# Shaping a nanobody against an actinomycete acetyltransferase

The target is an acetyltransferase from Actinomycetes, possibly one domain of a larger protein. The site is a long loop rich in prolines and acidic residues, together with a neighboring patch formed mostly by strands.

Target sequence: MHALDPSALSHESVTFFTAREDGALLGCGALKEIDAQQGEIKSMRTISAARGRGVAALVLTRIVDVARQRRYERLCLETGTEHFFAPARRLYSRNGFTECEPFGDYLPDPNSVFMSRVLNAEG

Starting nanobody: DVQLVESGGGLVQAGGSLRLSCAASGFTFSFYVMYWGRQAPGKGREWVSGINARGTKTAYASSVKGRFTISRDNAKNTLYLQMNNLKPEDTALYYCVKLKSGPRGYDLLNDKYAYWGQGTQVTVSS

Modelled complex:
């Protein structure tokens, strides 16, 4: 797997990311700006055939790098509460994300888990 | 330290209006959902209103809906409550409220999970 480049349509403060191997798409994600201090991770997906190969972690690492370059104080995300979403929650937890209050335009929702990671200024 | 300092309370006739303010410090105000709560004499604490971090969505207790308006100014780290058509039953100590981190459950009324300020007194006379 190669390091991911943002395939940005820099439109409405959203940056898209892909993971590819020999030209084949394995996964994707997006970074949306909430405000000058915060980014939101969105649209994280990995194709079935590429699961278990660290694709999502690679995309997430690239998103974190770009968020640091933009000097965001934290990264945030919304995911589901059901067992189906447990692997996603574990991925984020392993990568320094913890549960948080709803951010941006969200309100509390029993079907949603909100997570965030504080980004260090050093780096 | 989280600090929440309410102001704008006072004595007002029924049917009157007041605007409460809450100056917030010790945390990045724009990151968090904020709430107003109140406690009438001899009663337990009561949730009044909430507003999301960006200020684009609000919620109200049924007893105040249509009369109270929550708002925020993230540039000034300030939360507001506009209270119109006040009634004697609105007499209470009003509090600005922030949940502590780890927001599973929405128990604003439990000090273990929420910061409450010192409060500002609103007294509505008939």
């Amino acid at each position: 797997m190669h390091a991911l480049d943002p395939s940005a349509l820099s439109h409405e403060s959203v940056t898209f990311f892909t993971a590819r191997e020999d030209g084949a798409l394995l996964g994707c994600g997006a970074l949306k700006e909430i405000d000058a201090q915060q980014g939101e991770i969105k649209s994280m997906r990995t194709i079935s055939a590429a699961r278990g190969r660290g694709v999502a972690a690679l995309v997430l690492t690239r998103i974190v790098d770009v968020a640091r370059q933009r000097r965001y104080e934290r990264l945030c995300l919304e995911t589901g509460t059901e067992h189906f979403f447990a692997p996603a929650r574990r991925l984020y937890s392993r990568n320094g994300f913890t549960e948080c209050e709803p951010f941006g335009d969200y309100l509390p929702d029993p079907n949603s888990v909100f997570m965030s990671r504080v980004l260090n200024a050093e780096g | 330290d989280v600090q929440l300092v309410e102001s704008g309370g006072g004595l007002v006739q029924a049917g009157g209006s007041l605007r409460l303010s809450c100056a917030a410090s010790g945390f990045t105000f724009s990151f968090y959902v904020m709430y107003w709560g109140r406690q009438a004499p001899g009663k337990g604490r009561e949730w009044v209103s909430g507003i999301n971090a960006r200020g684009t969505k609000t919620a109200y207790a049924s007893s105040v809906k249509g009369r109270f308006t929550i708002s925020r100014d993230n540039a000034k780290n300030t939360l507001y409550l506009q209270m119109n058509n006040l009634k004697p039953e609105d007499t209470a100590l009003y509090y600005c409220v922030k949940l502590k981190s780890g927001p599973r459950g929405y128990d604003l009324l439990n000090d273990k999970y929420a910061y409450w300020g010192q409060g500002t007194q609103v007294t509505v006379s008939s």

All structures and effects on binding here are a prediction model's plausible guesses, not measurements. Numbering runs sequentially along each chain, without an antibody scheme, and residues belong to the nanobody unless marked as the target's. Each step edits the template, the best design so far, and is compared with it. Edits carry forward only where stated.

## CDR2 and the contacts around it

Q: What does R54N+K57R do to the starting design?

A: It is predicted to weaken binding. In the template, R54 forms a salt bridge with target D105, and K57 lies against target L107. The variant cannot be placed reliably, but neutral asparagine cannot keep that bridge, a plausible cost.

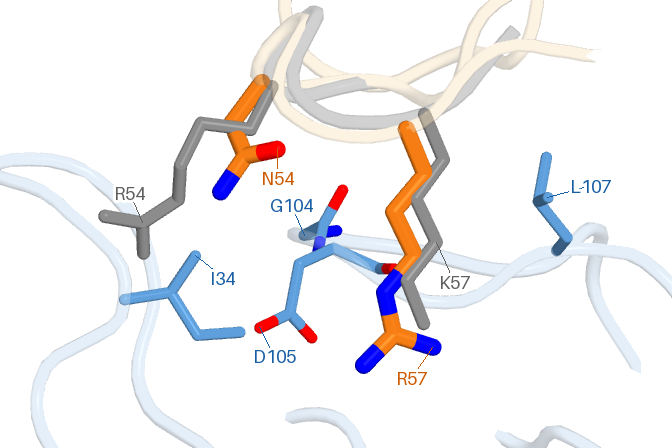
R54N+K57R near target G104, D105 and L107, with old side chains gray, new ones orange and target residues blue. These views use one predicted model apiece and draw its polar contacts as dashes; the text follows the consensus of the predictions, so the two can differ.

Q: How does N52L+A53W+L99E fare?

A: Predicted binding is greatly reduced. N52 hydrogen-bonds to the backbone of target D105, A53 rests on target F103 and G104, and L99 meets target E101. The new contacts are uncertain. Tryptophan may crowd the loop, and glutamate may repel target E101.

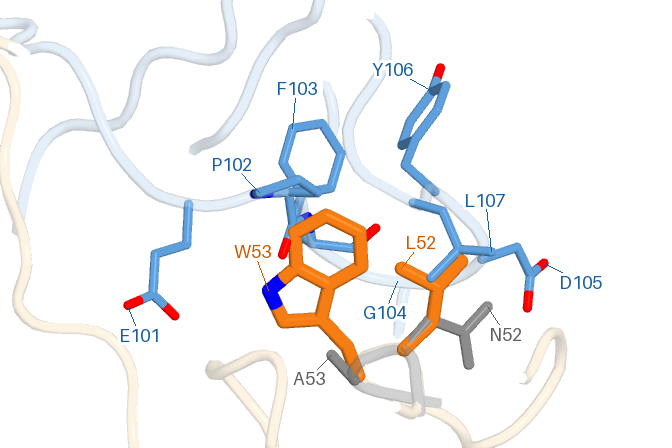
N52L+A53W laid onto the template's pose, beside target E101 through L107.

Q: What follows from Y32G+N52K?

A: The variant is predicted to bind more weakly, with no dependable placement. Glycine removes the ring lying against target E101, while lysine may be too long to replace asparagine beside target D105.

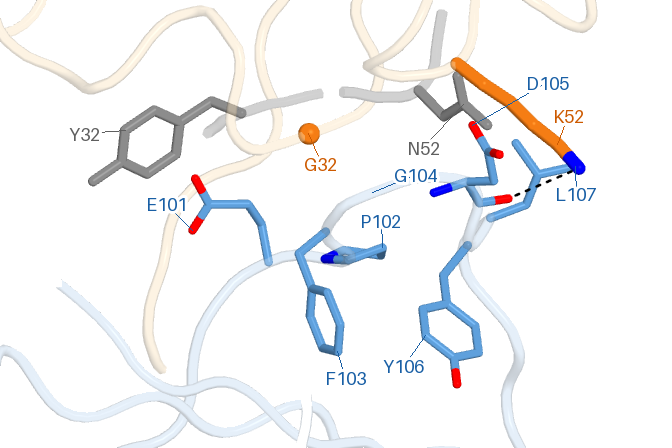
Y32G+N52K beside target E101 through L107.

## The aromatic positions of CDR1

Q: What is the effect of F31S+G102F+R104K?

A: It is computed to be highly unfavorable. F31 covers target Q37, Q38, E73 and R74, while R104 pairs with target E99, which G102 grazes. The variant's geometry is unresolved, though serine probably covers much less of that patch.

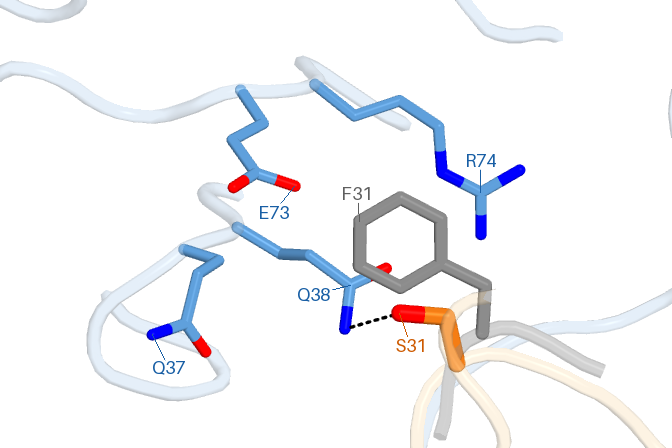
F31S with target Q37, Q38, E73 and R74.

Q: How does F31W+N52S+S101P compare?

A: It is predicted to bind far more tightly and becomes the template. W31 keeps contact with target Q38, E73 and R74 and adds a hydrogen bond to target Q37. S52 stays against target D105 and L107 without asparagine's hydrogen bond, and P101 brushes target E101. The broader ring may suit those long target side chains, but its contribution is not isolated.

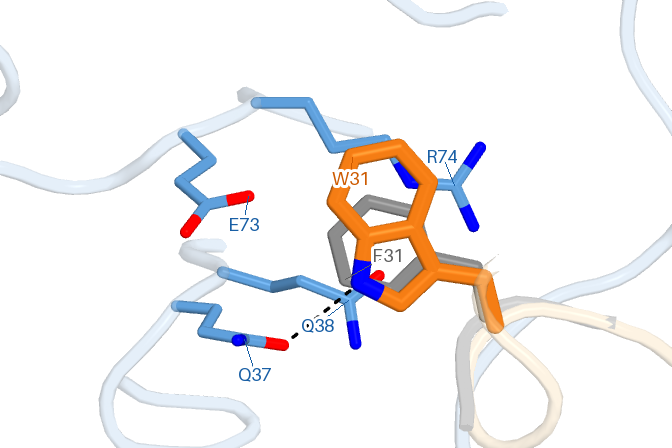
F31W with target Q37, Q38, E73 and R74.

Q: What happens with Y35S+S52T+K100L?

A: This step is predicted to destabilize the complex severely. Beforehand, S52 contacts target D105 and L107, while Y35 and K100 only skim target P108 and E101, respectively. Threonine's extra methyl might crowd the loop, but without a trustworthy structure the cause stays open.

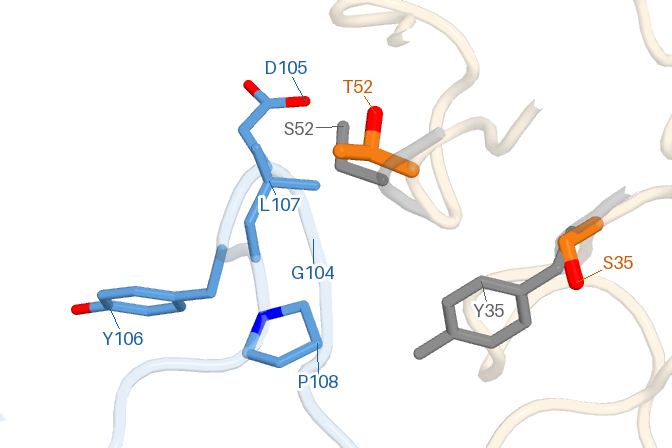
Y35S+S52T near target D105, L107 and P108.

Q: And with Y35F+N110D?

A: Predicted binding is improved, and both edits join the template. F35 now rests against target P108, perhaps because dropping the hydroxyl lets the ring settle on the nonpolar proline. Position 110 makes no lasting contact before or after. Elsewhere, R104 gains target T81 and S52 loses target L107.

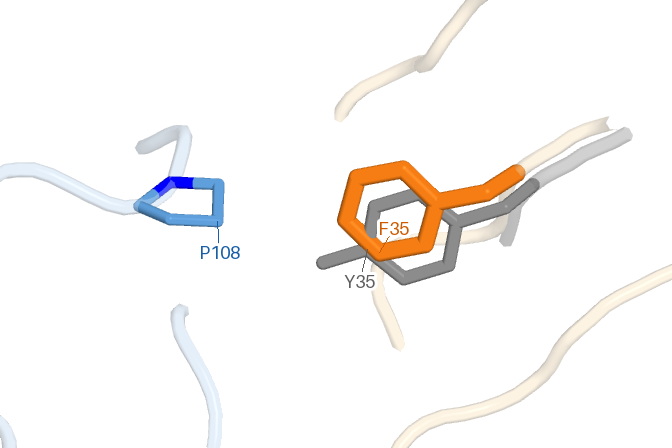
Y35F with target P108.

## Along the target's acidic loop

Q: What does G50S+A53M+T56K do?

A: It is predicted to weaken binding sharply. M53 keeps alanine's contacts and S50 just reaches target L107, but K56 loses threonine's hydrogen bond to target D105. That loss may outweigh new contacts from R54 to target I34 and from L99 to target E101.

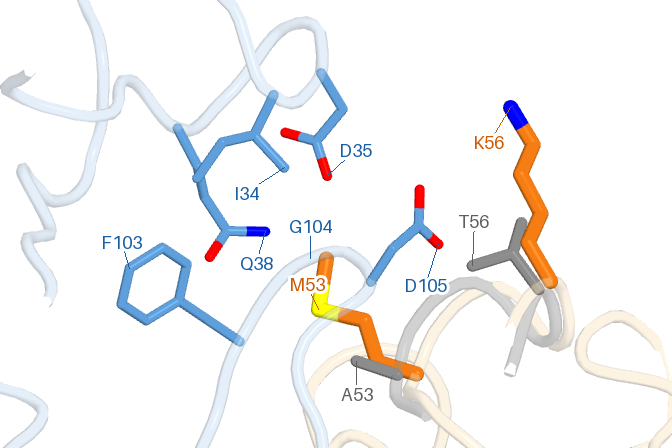
A53M+T56K near target I34, F103, G104 and D105.

Q: How does the template respond to L99N+G102A+Y106E?

A: Predicted binding is greatly reduced. Y106 lies against target P102 and P108, whereas E106 finds no steady partner. Positions 99 and 102 remain marginal contacts. A likely explanation is that a carboxylate suits proline surfaces poorly compared with an aromatic ring.

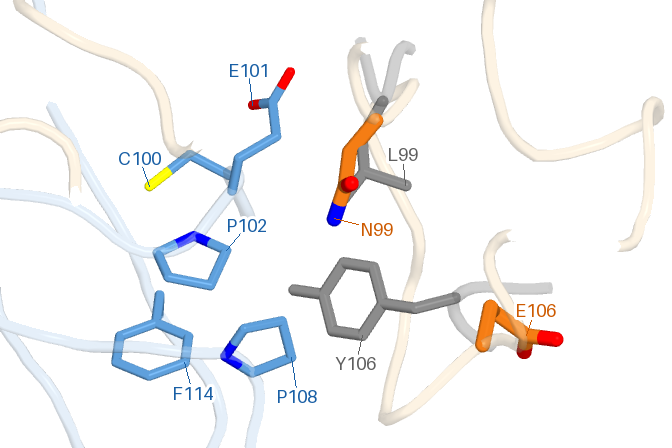
L99N+Y106E near target E101, P102 and P108.

Q: What about S52G+K100T?

A: The pair is computed to be unfavorable. Position 52 trades its contact with target D105 for glancing ones with target G104, Y106 and L107, and T56 loses its packing against target D105. Position 100 still skims target E101. Serine may help seat CDR2.

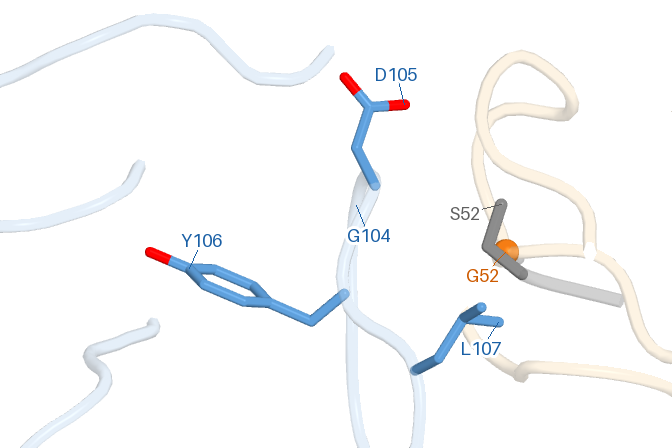
S52G with target G104, D105, Y106 and L107.

## Across the three CDRs

Q: What comes of W31R+Y32F+G102R?

A: The variant is predicted to bind much more weakly. R31 gains a salt bridge with target E73 but puts a positive charge beside target R74, losing tryptophan's packing there. F32 still meets target E101, and R102 makes only faint contacts. K98 loses its salt bridge with target E101, and R104 leaves target T81 and V113. Repulsion and these losses could each contribute.

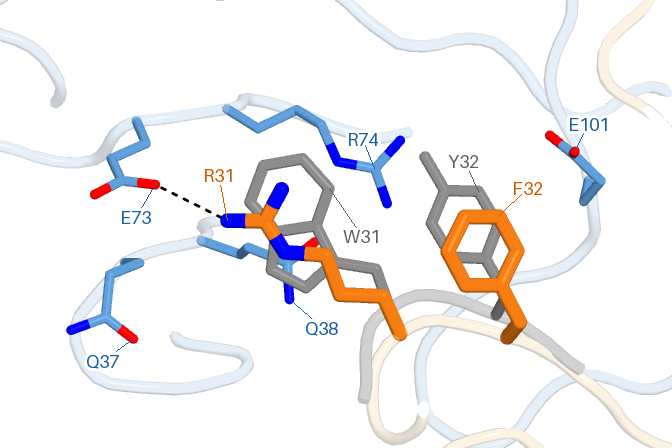
W31R+Y32F near target Q38, E73, R74 and E101.

Q: How does A53Y+R54P+T56G fare?

A: It is predicted to destabilize the complex greatly. In the template, the backbones of A53 and R54 hydrogen-bond to target G104, while the R54 and T56 side chains hold target D105. No reliable arrangement emerges, but proline lacks both a charge and a backbone NH, and glycine lacks a hydroxyl, so this network probably suffers.

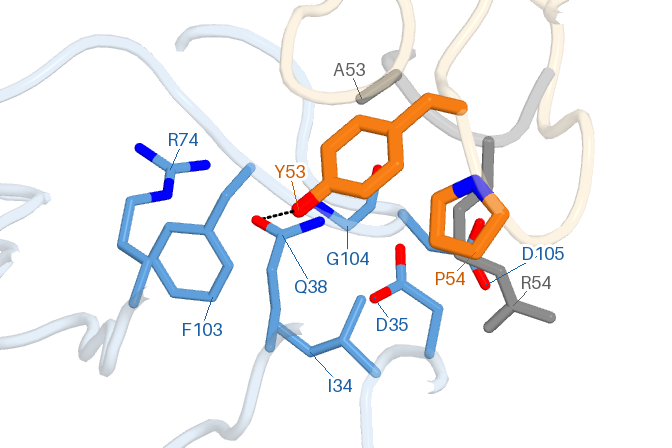
A53Y+R54P near target F103, G104 and D105.

Q: What is the effect of Y32F+K98P?

A: It is computed to be strongly unfavorable. F32 stays against target E101, but P98 loses lysine's salt bridge to it. F35 and R104 also lose contacts, while S52 and L99 gain some. The missing charge, or a CDR3 reshaped by proline, may be responsible.

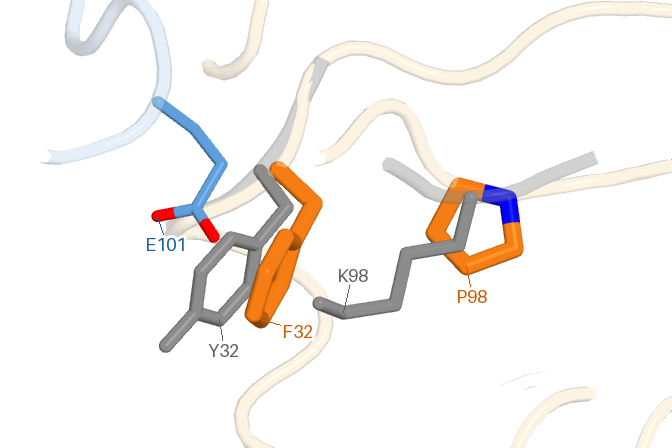
Y32F+K98P with target E101.

Q: What follows from T28Y+A53S+K57I?

A: Predicted binding is much reduced. S53 exchanges packing against target F103 and G104 for another hydrogen bond to the latter. I57 keeps target L107 and adds target D105, where T56 loses its packing, and Y28 newly grazes target E73. These mixed changes do not clearly explain so large a drop.

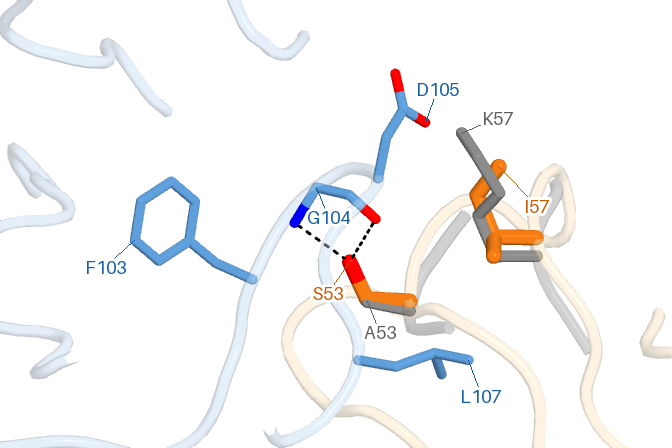
A53S+K57I with target F103, G104, D105 and L107.

Q: What does Y32S+I51M+R104G do?

A: It is predicted to strengthen binding, and the edits are kept. S32 replaces ring packing with a hydrogen bond to target E101, plausibly a good match for an acidic residue, and L99 gains contact there too. Position 51 still brushes target L107. G104 gives up arginine's contacts with target T81 and V113 and a backbone hydrogen bond to target E99, while A53 loses target F103. No single edit can take the credit.

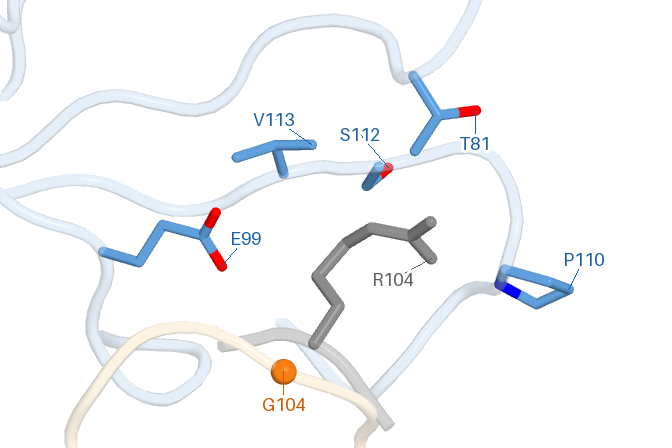
R104G near target T81, E99 and V113.

## The whole interface

The best design overall carries F31W+Y32S+Y35F+I51M+N52S+S101P+R104G+N110D. Its interface is modelled with confidence, and it is predicted to bind far more tightly than the start.

Final nanobody: DVQLVESGGGLVQAGGSLRLSCAASGFTFSWSVMFWGRQAPGKGREWVSGMSARGTKTAYASSVKGRFTISRDNAKNTLYLQMNNLKPEDTALYYCVKLKPGPGGYDLLDDKYAYWGQGTQVTVSS

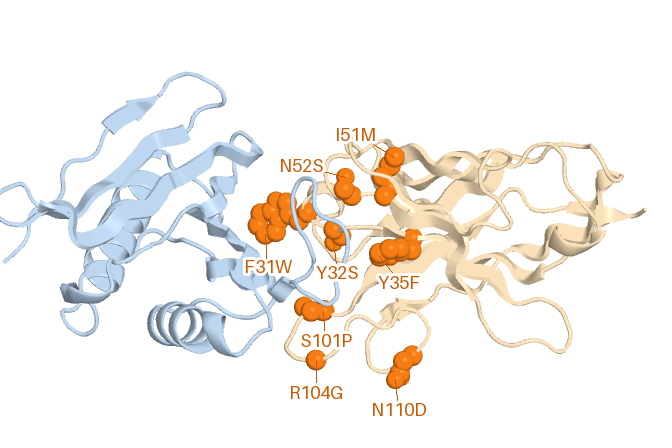
The final complex, with the target pale blue, the nanobody pale orange and side chains that differ from the start as orange spheres.

Because every step combines edits, preferences at single positions are inferences. The predictions favor aromatic rings at three places: tryptophan at 31 over target Q38, E73 and R74, and phenylalanine at 35 and tyrosine at 106 against target P108. They also favor polar partners for the loop's acids, with S32 and K98 at target E101, and R54 and T56 at target D105. Small residues fit alongside: serine at 52, and alanine at 53, whose backbone pairs with target G104. Arginine at 104 appears dispensable.

The predictions argue against serine or arginine at 31, bulky or polar replacements at 53, proline at 54 or 98, glutamate at 106, and edits that remove the salt bridges to target E101 and D105.